# Mutating an antibody Fv against NsrR

The target is the HTH-type transcriptional regulator NsrR: MHLTSYTDYALRTLIYLGTQKNDNTLARIKEISEIYKVSTNHMSKVVYELGQIGLISTVRGKNGGIKLAKDPADINIGAVVRKTENLHIVECFDKENNMCIISPACNLKFTLNKALQAYLSVLDQYTLADVISNSDELLDIFRSHDRQV

The starting binder, with heavy (HC) and light (LC) chains each numbered sequentially: VH: DVQLQESGPSLVKPSQTLSLTCSVTGDSVSDNFWSWIRKFPGNRLEYMGYVYPDGRTFYNPSLKSRISITRDTSKNQYYLDLNSVTTEDTATYYCANRALDYWGQGTLVTVSA VL: DIVLTQSPATLSVTPGNSVSLSCRASQSSTENFHWYQQKSHESPRLLIKYVDVLQSGIPSRFSGSGSGTDFTLSINSVETEDFGMYFCQQTRKNLYTFGGGTKLEIK

The predicted pose of the binder on its target:
Amino acid sequence: MHLTSYTDYALRTLIYLGTQKNDNTLARIKEISEIYKVSTNHMSKVVYELGQIGLISTVRGKNGGIKLAKDPADINIGAVVRKTENLHIVECFDKENNMCIISPACNLKFTLNKALQAYLSVLDQYTLADVISNSDELLDIFRSHDRQV
Amino acid sequence: DVQLQESGPSLVKPSQTLSLTCSVTGDSVSDNFWSWIRKFPGNRLEYMGYVYPDGRTFYNPSLKSRISITRDTSKNQYYLDLNSVTTEDTATYYCANRALDYWGQGTLVTVSA
Amino acid sequence: DIVLTQSPATLSVTPGNSVSLSCRASQSSTENFHWYQQKSHESPRLLIKYVDVLQSGIPSRFSGSGSGTDFTLSINSVETEDFGMYFCQQTRKNLYTFGGGTKLEIK
Repeated sequence: MHLTSYTDYALRTLIYLGTQKNDNTLARIKEISEIYKVSTNHMSKVVYELGQIGLISTVRGKNGGIKLAKDPADINIGAVVRKTENLHIVECFDKENNMCIISPACNLKFTLNKALQAYLSVLDQYTLADVISNSDELLDIFRSHDRQV
Repeated sequence: DVQLQESGPSLVKPSQTLSLTCSVTGDSVSDNFWSWIRKFPGNRLEYMGYVYPDGRTFYNPSLKSRISITRDTSKNQYYLDLNSVTTEDTATYYCANRALDYWGQGTLVTVSA
Repeated sequence: DIVLTQSPATLSVTPGNSVSLSCRASQSSTENFHWYQQKSHESPRLLIKYVDVLQSGIPSRFSGSGSGTDFTLSINSVETEDFGMYFCQQTRKNLYTFGGGTKLEIK
């Protein structure tokens, strides 16, 4: 399964910000863009969308930046993915007679939905706090990116 | 399908340790978060704690270190030990995953002299 | 700790009518709010995650709404199979708490 670019970088942004939470440090979009080696324009769109769904706060101005809007323990990974991904694998038909007549297609649709629910059930067990439980190691990795050429 | 089944004594004396087993089928006990919940007489539910896939634990502070959640990956089981029980620990005990989308059937444990 | 207060404690309804069950949190739980059903002699069953996400296999007559501290479970056209206990739950701050329950019974 392949996450969309939006979901991938949304989760990466939340991970980065989660490691910074205790210092009340504001992060800048350029800083995150450089760490993950993505365009600032792409990251700006990700940050805007994360703000719209209430996961980050933006502080405007010269000394501004972004931070998590919620405690990492309050950010559920399954809930994030539901907001950032298109989870409509197959459009549900409004007219049941079409679905009933095509039995193999009905079975495949139910099977794919069952798989999606299992996928989301696993993600529902994890919070951002769980994903960043090794924050010292993550911080070392983020800091060491300056030494690469 | 994931299925959970509690087992253990239905009667425990005060000051003893309440010990329960949850048998897991349809998933590996090392691949998920597994929890214990209890329902007291009067329908109050309490989330007791859980074990991580890597074996770390989180416990409800109200249980004041009386609780231990452990597992045996070779048997695909996880366990509740609740020390120094009183009659106030009488409840139906459930095993479940952390997010509570899978529940066992529950087992009533009475604490009585 | 986030205390959840459910009201009413008991709700009597004639099948076919619609009902709303209320849950109030002592602090905002935002999206970390869920609903469970427990019928006699059964384990709790998850109905709704994250305020309004209906779980697979749950009839569409169930819906959730709310924000901040006030949350509602709605059952449109109650059926006889719907009678039982309903619990709200919050999962904010790792220490999960439940409401005291609402008993839905036949009038």

All structures and outcomes here are computed predictions, untested by experiment.

## Variant 1

Q: Is the HC R98K + LC T30N + LC Y50F + LC N94D variant going to bind NsrR worse?

A: No, it is predicted to bind better and becomes the running best. HC Lys98 preserves the salt bridge to target Asp130. LC Phe50 loses tyrosine's hydrogen bonds but still lies against target Asn76, Ala79, Arg82 and Asp124, suggesting the hydroxyl is dispensable. LC Asn30 has less contact with target Lys70, LC Asp94 makes no lasting contact, and HC Arg56 gains a hydrogen bond to target Ser133. No single mutation can be credited.

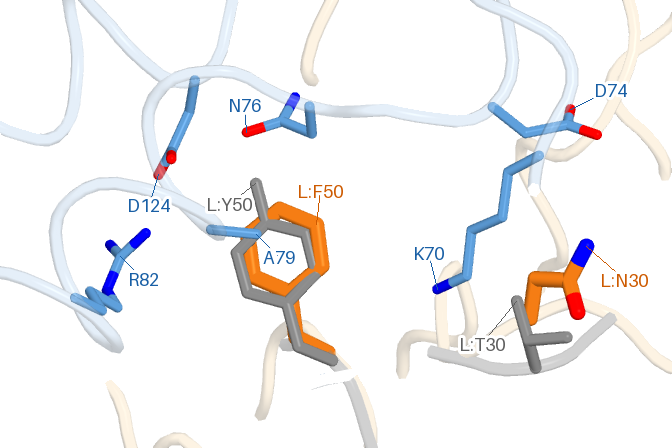
LC Y50F and T30N near target Lys70, Asn76 and Asp124, with old side chains gray, new ones orange and target residues blue. Only one of the repeated predictions is pictured each time, with dashes for its possible hydrogen bonds; the description keeps to bonds found in a majority of the models.

## Variant 2

Q: How would binding shift with HC P53I + HC N97S + LC V53E + LC R92N?

A: It would likely weaken greatly. LC Asn92 lacks the charge that pairs with target Asp74, and HC Ser97 offers target Gln125 less surface. Either could matter, but the model finds no reliable pose to inspect.

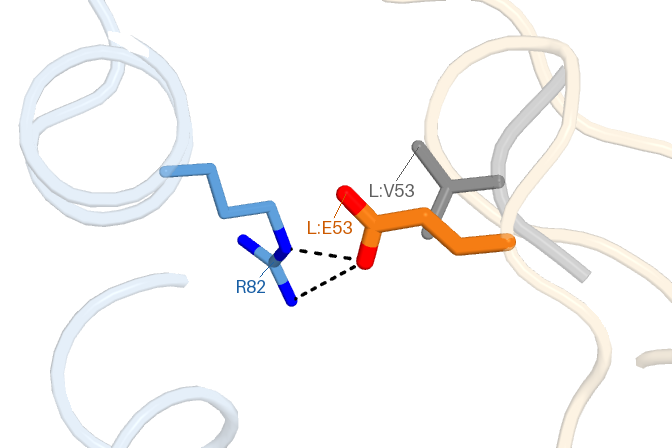
LC V53E beside target Arg82.

## Variant 3

Q: What happens to binding with HC N32S + HC Y52F + LC N30G + LC F50W?

A: It probably deteriorates sharply. The bulkier LC Trp50 may not fit where phenylalanine meets target Asn76 and Ala79, though the new contacts are uncertain.

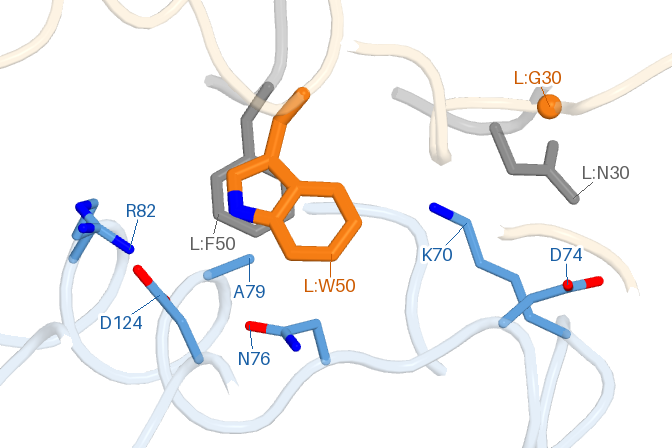
LC F50W and N30G near target Lys70, Asn76 and Ala79.

## Variant 4

Q: How does HC N32L + HC N97G + HC Y102F + LC R92Y compare with the running best in affinity?

A: It is predicted to fall far short, with no dependable placement. LC Tyr92 cannot form arginine's salt bridge to target Asp74, and HC Gly97 has no side chain to rest against target Gln125. Both are plausible costs.

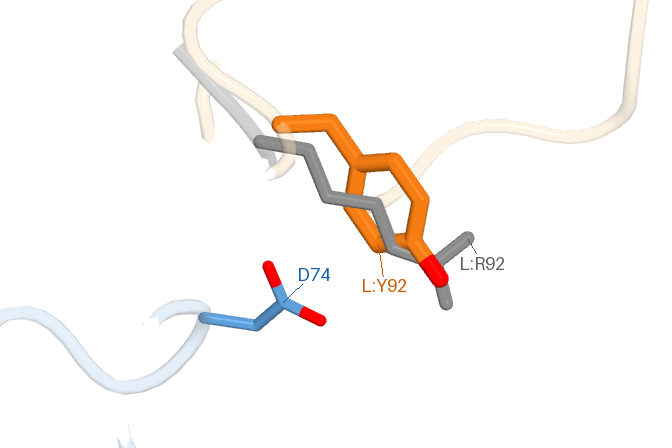
LC R92Y beside target Asp74.

## Variant 5

Q: With LC N30E + LC F50G + LC R92K, is binding enhanced?

A: No, predicted binding is greatly diminished, and the pose is unresolved. LC Gly50 removes the ring covering target Asn76 and Ala79. LC Lys92 stays positive but may meet target Asp74 less well than arginine's broad tip.

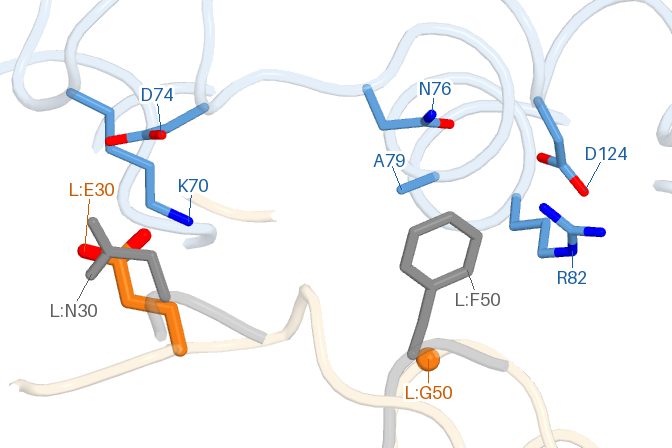
LC F50G and N30E, laid onto the earlier pose, near target Lys70, Asn76 and Ala79.

## Variant 6

Q: Could HC D31N + HC N32D + HC F33Y + LC V53L give a tighter hold?

A: No, a much looser hold is expected. HC Phe33 nestles against target Gln125, Tyr126 and Asp130, where an added hydroxyl might be crowded. Without a trustworthy structure, that remains a guess.

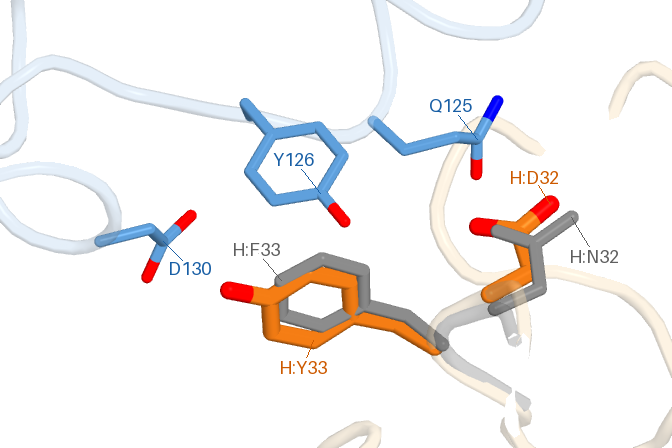
HC F33Y and N32D, laid onto the earlier pose, near target Gln125, Tyr126 and Asp130.

## Variant 7

Q: Is HC Y52L + HC Y102G + LC V53L + LC D94P going to bind worse?

A: Yes, far worse by prediction, with no clear pose to show why. HC Leu52 cannot make tyrosine's hydrogen bond to target Asp130, but the cause could instead be glycine and proline reshaping the two CDR3 loops.

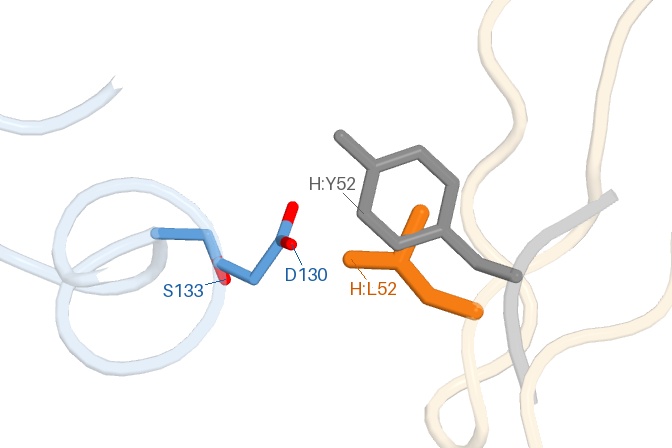
HC Y52L near target Asp130 and Ser133.

## Variant 8

Q: How would binding shift with HC K98R + LC N30T + LC E31D + LC F50Y?

A: It would likely weaken markedly. Three mutations restore starting residues, so suspicion falls on LC Asp31, which may be too short to keep glutamate's salt bridge to target Lys83. The modelled complex is too uncertain to confirm this.

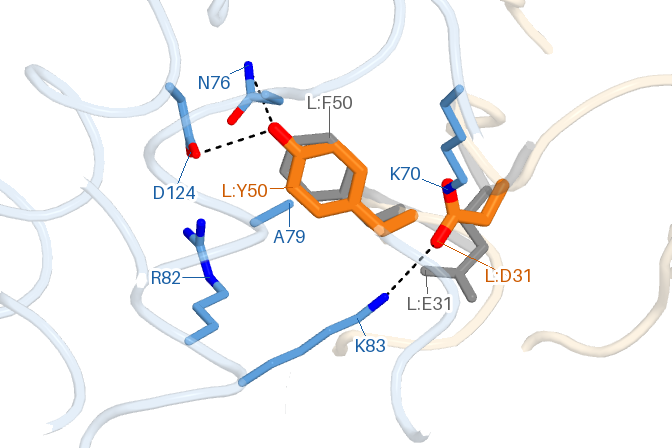
LC F50Y and E31D near target Asn76, Lys83 and Asp124.

## Variant 9

Q: What happens to binding with HC A99L + LC N30Y + LC F50Q + LC K93T?

A: It probably deteriorates severely, and no convincing pose emerges. HC Leu99 may crowd the spot where alanine meets target Asp124 and Gln125, while LC Gln50 swaps a flat packing surface for a flexible, polar one.

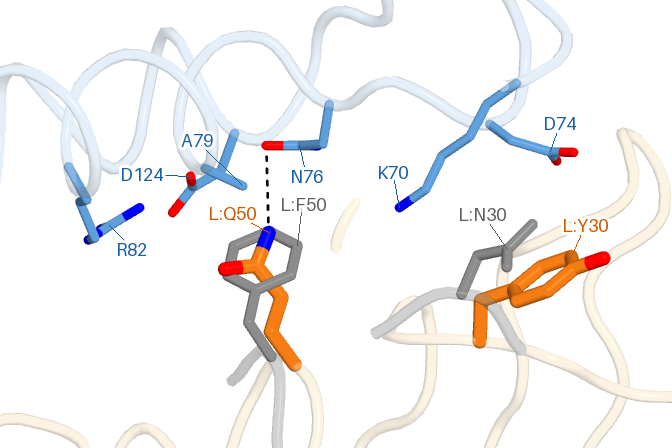
LC F50Q and N30Y near target Lys70, Asn76 and Ala79.

## Variant 10

Q: How does HC D101W + LC N32S + LC D94K compare with the running best?

A: Its computed affinity falls far short. HC Asp101 hydrogen-bonds to target Ser121 and Gln125, and LC Asn32 to the backbone of target Asp74. Tryptophan may be too large and serine too short for these roles, though their contacts are unknown.

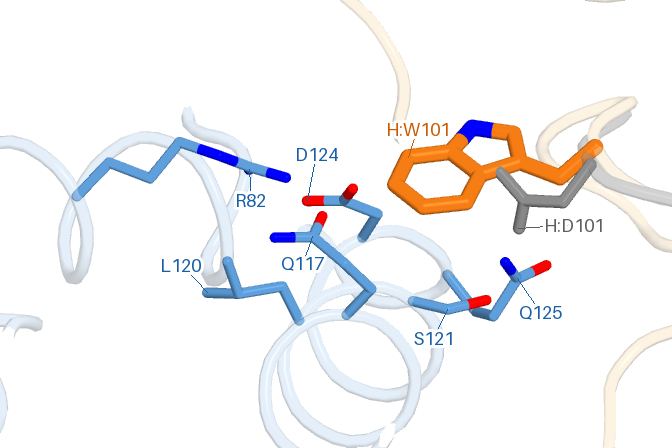
HC D101W, laid onto the earlier pose, near target Ser121, Asp124 and Gln125.

## Variant 11

Q: With HC Y52K + HC Y102N + LC Q55N, is binding enhanced?

A: Yes, predicted binding is enhanced, and all three mutations join the running best. HC Lys52 only grazes target Asp130, which tyrosine hydrogen-bonds, and neither new asparagine holds a contact. HC Arg56 also loses its bond to target Ser133, and LC Lys49 its packing against target Asp124. The contacts do not explain the gain, though longer-range attraction between HC Lys52 and target Asp130 might contribute.

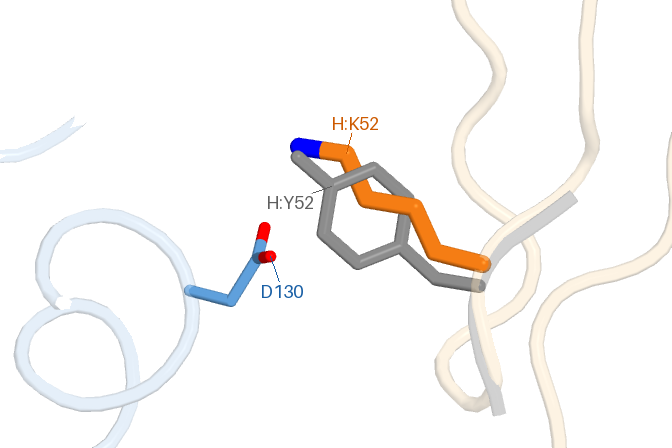
HC Y52K beside target Asp130.

## Variant 12

Q: Could HC K52H + LC E31I + LC F33L + LC V53E give a tighter hold?

A: No, the modelled hold is far looser, with no settled pose. LC Ile31 removes the negative charge facing target Lys83, a plausible cost. Any attraction between LC Glu53 and target Arg82 apparently fails to compensate.

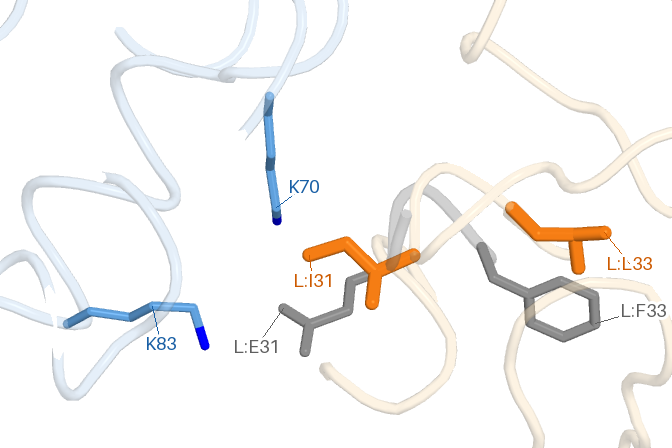
LC E31I and F33L with target Lys70 and Lys83.

## Variant 13

Q: Is LC K49H + LC F50D + LC R92H going to bind worse?

A: Yes, much worse binding is expected. Histidine is mostly neutral, so the salt bridges from LC Lys49 to target Asp124 and LC Arg92 to target Asp74 probably disappear. The LC Phe50 ring goes too, and the binder cannot be placed reliably.

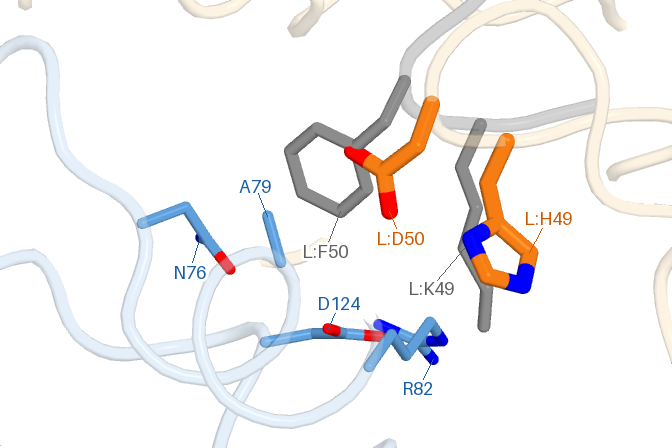
LC F50D and K49H, laid onto the earlier pose, near target Asn76, Arg82 and Asp124.

## Variant 14

Q: How would binding shift with HC F33L + HC K52H + HC D101N + LC E31D?

A: It would likely weaken greatly. LC Asp31 loses the salt bridge to target Lys83, while HC Asn101 and HC Lys98 each lose a hydrogen bond to target Gln125. HC Leu33 keeps phenylalanine's partners, HC His52 bonds to the backbone of target Asp130, and nearby residues add contacts, but the losses seem to dominate.

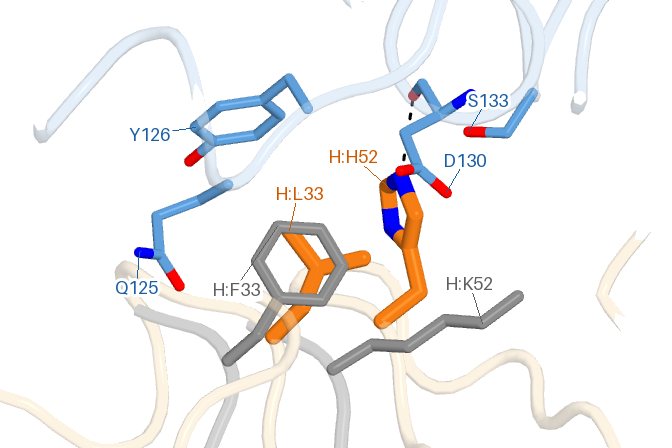
HC F33L and K52H near target Gln125, Tyr126 and Asp130.

## Variant 15

Q: What happens to binding with HC D101N + LC V53I + LC S56R + LC R92K?

A: It probably deteriorates steeply. HC Asn101 loses the hydrogen bonds to target Ser121 and Gln125, and HC Lys98 its bond to the latter's backbone. LC Lys92 merely brushes target Asp74, suggesting charge alone cannot replace arginine. LC Ile53 and Arg56 retain their predecessors' contacts.

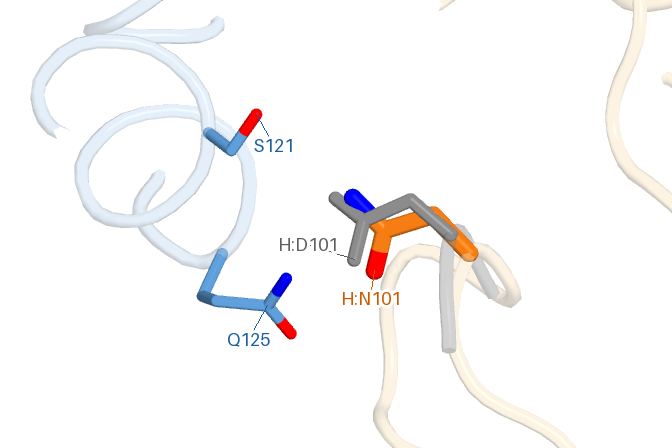
HC D101N near target Ser121 and Gln125.

## Variant 16

Q: How does HC F33S + HC D101Y + LC R92N compare with the running best?

A: Its predicted affinity is far lower, and its pose doubtful. The mutations remove the ring against target Tyr126, add bulk beside target Ser121 and withdraw the charge facing target Asp74. Any could be responsible.

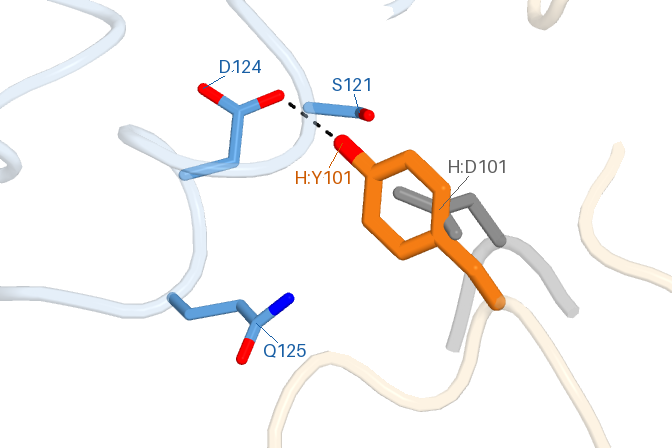
HC D101Y near target Ser121, Asp124 and Gln125.

## Variant 17

Q: With HC Y50R + LC N30M + LC F33L + LC T91V, is binding enhanced?

A: Yes, computed binding is enhanced, and all four mutations are kept. LC Asn30 hydrogen-bonds to target Asp74 in the running best, whereas methionine lies against target Lys70 and bonds to it through its own backbone. LC Val91 now skims target Asp74, while HC Arg50 and LC Leu33 make no persistent contact. HC Asp101 loses its bond to target Ser121, and LC Arg92 keeps its salt bridge but loses its packing. The methionine may help, but its effect is not isolated.

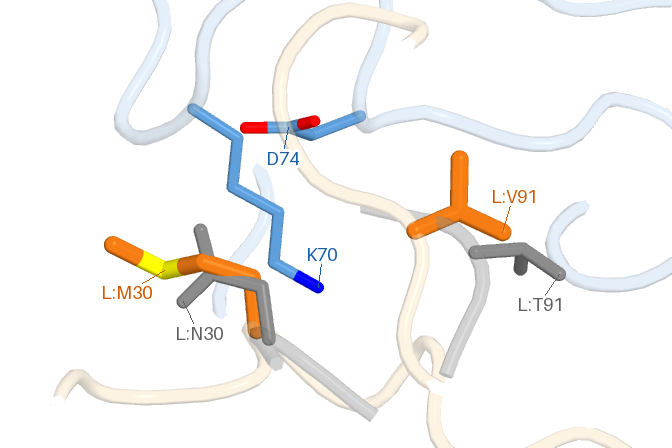
LC N30M and T91V near target Lys70 and Asp74.

## What NsrR wants from a binder

The overall best is variant 17, which builds on variants 1 and 11 and is predicted to bind far better than the start: VH: DVQLQESGPSLVKPSQTLSLTCSVTGDSVSDNFWSWIRKFPGNRLEYMGRVKPDGRTFYNPSLKSRISITRDTSKNQYYLDLNSVTTEDTATYYCANKALDNWGQGTLVTVSA VL: DIVLTQSPATLSVTPGNSVSLSCRASQSSMENLHWYQQKSHESPRLLIKFVDVLNSGIPSRFSGSGSGTDFTLSINSVETEDFGMYFCQQVRKDLYTFGGGTKLEIK

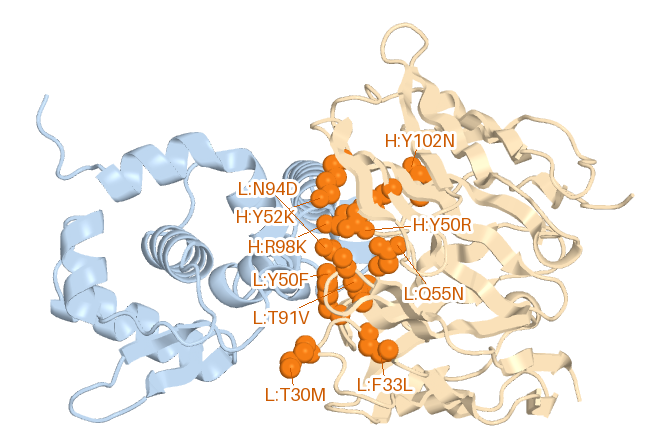
The final complex, with NsrR pale blue, the binder pale orange and side chains that differ from the start as orange spheres.

The predictions favor a heavy chain gathered around target Gln125, with HC Phe33 and Asn97 for packing, a small HC Ala99, a hydrogen-bonding HC Asp101 and a positive HC Lys98 reaching target Asp130.

On the light chain, they favor matched charges with enough reach: LC Glu31 for target Lys70 and Lys83, LC Arg92 for target Asp74, and LC Lys49 for target Asp124. LC Phe50 covers target Asn76 and Ala79, and LC Met30 rests against target Lys70.

They disfavor shortening LC Glu31, replacing LC Arg92 or HC Asp101 even with similar residues, and removing or enlarging the rings of HC Phe33 and LC Phe50. Because every variant combines several mutations, these preferences remain inferences.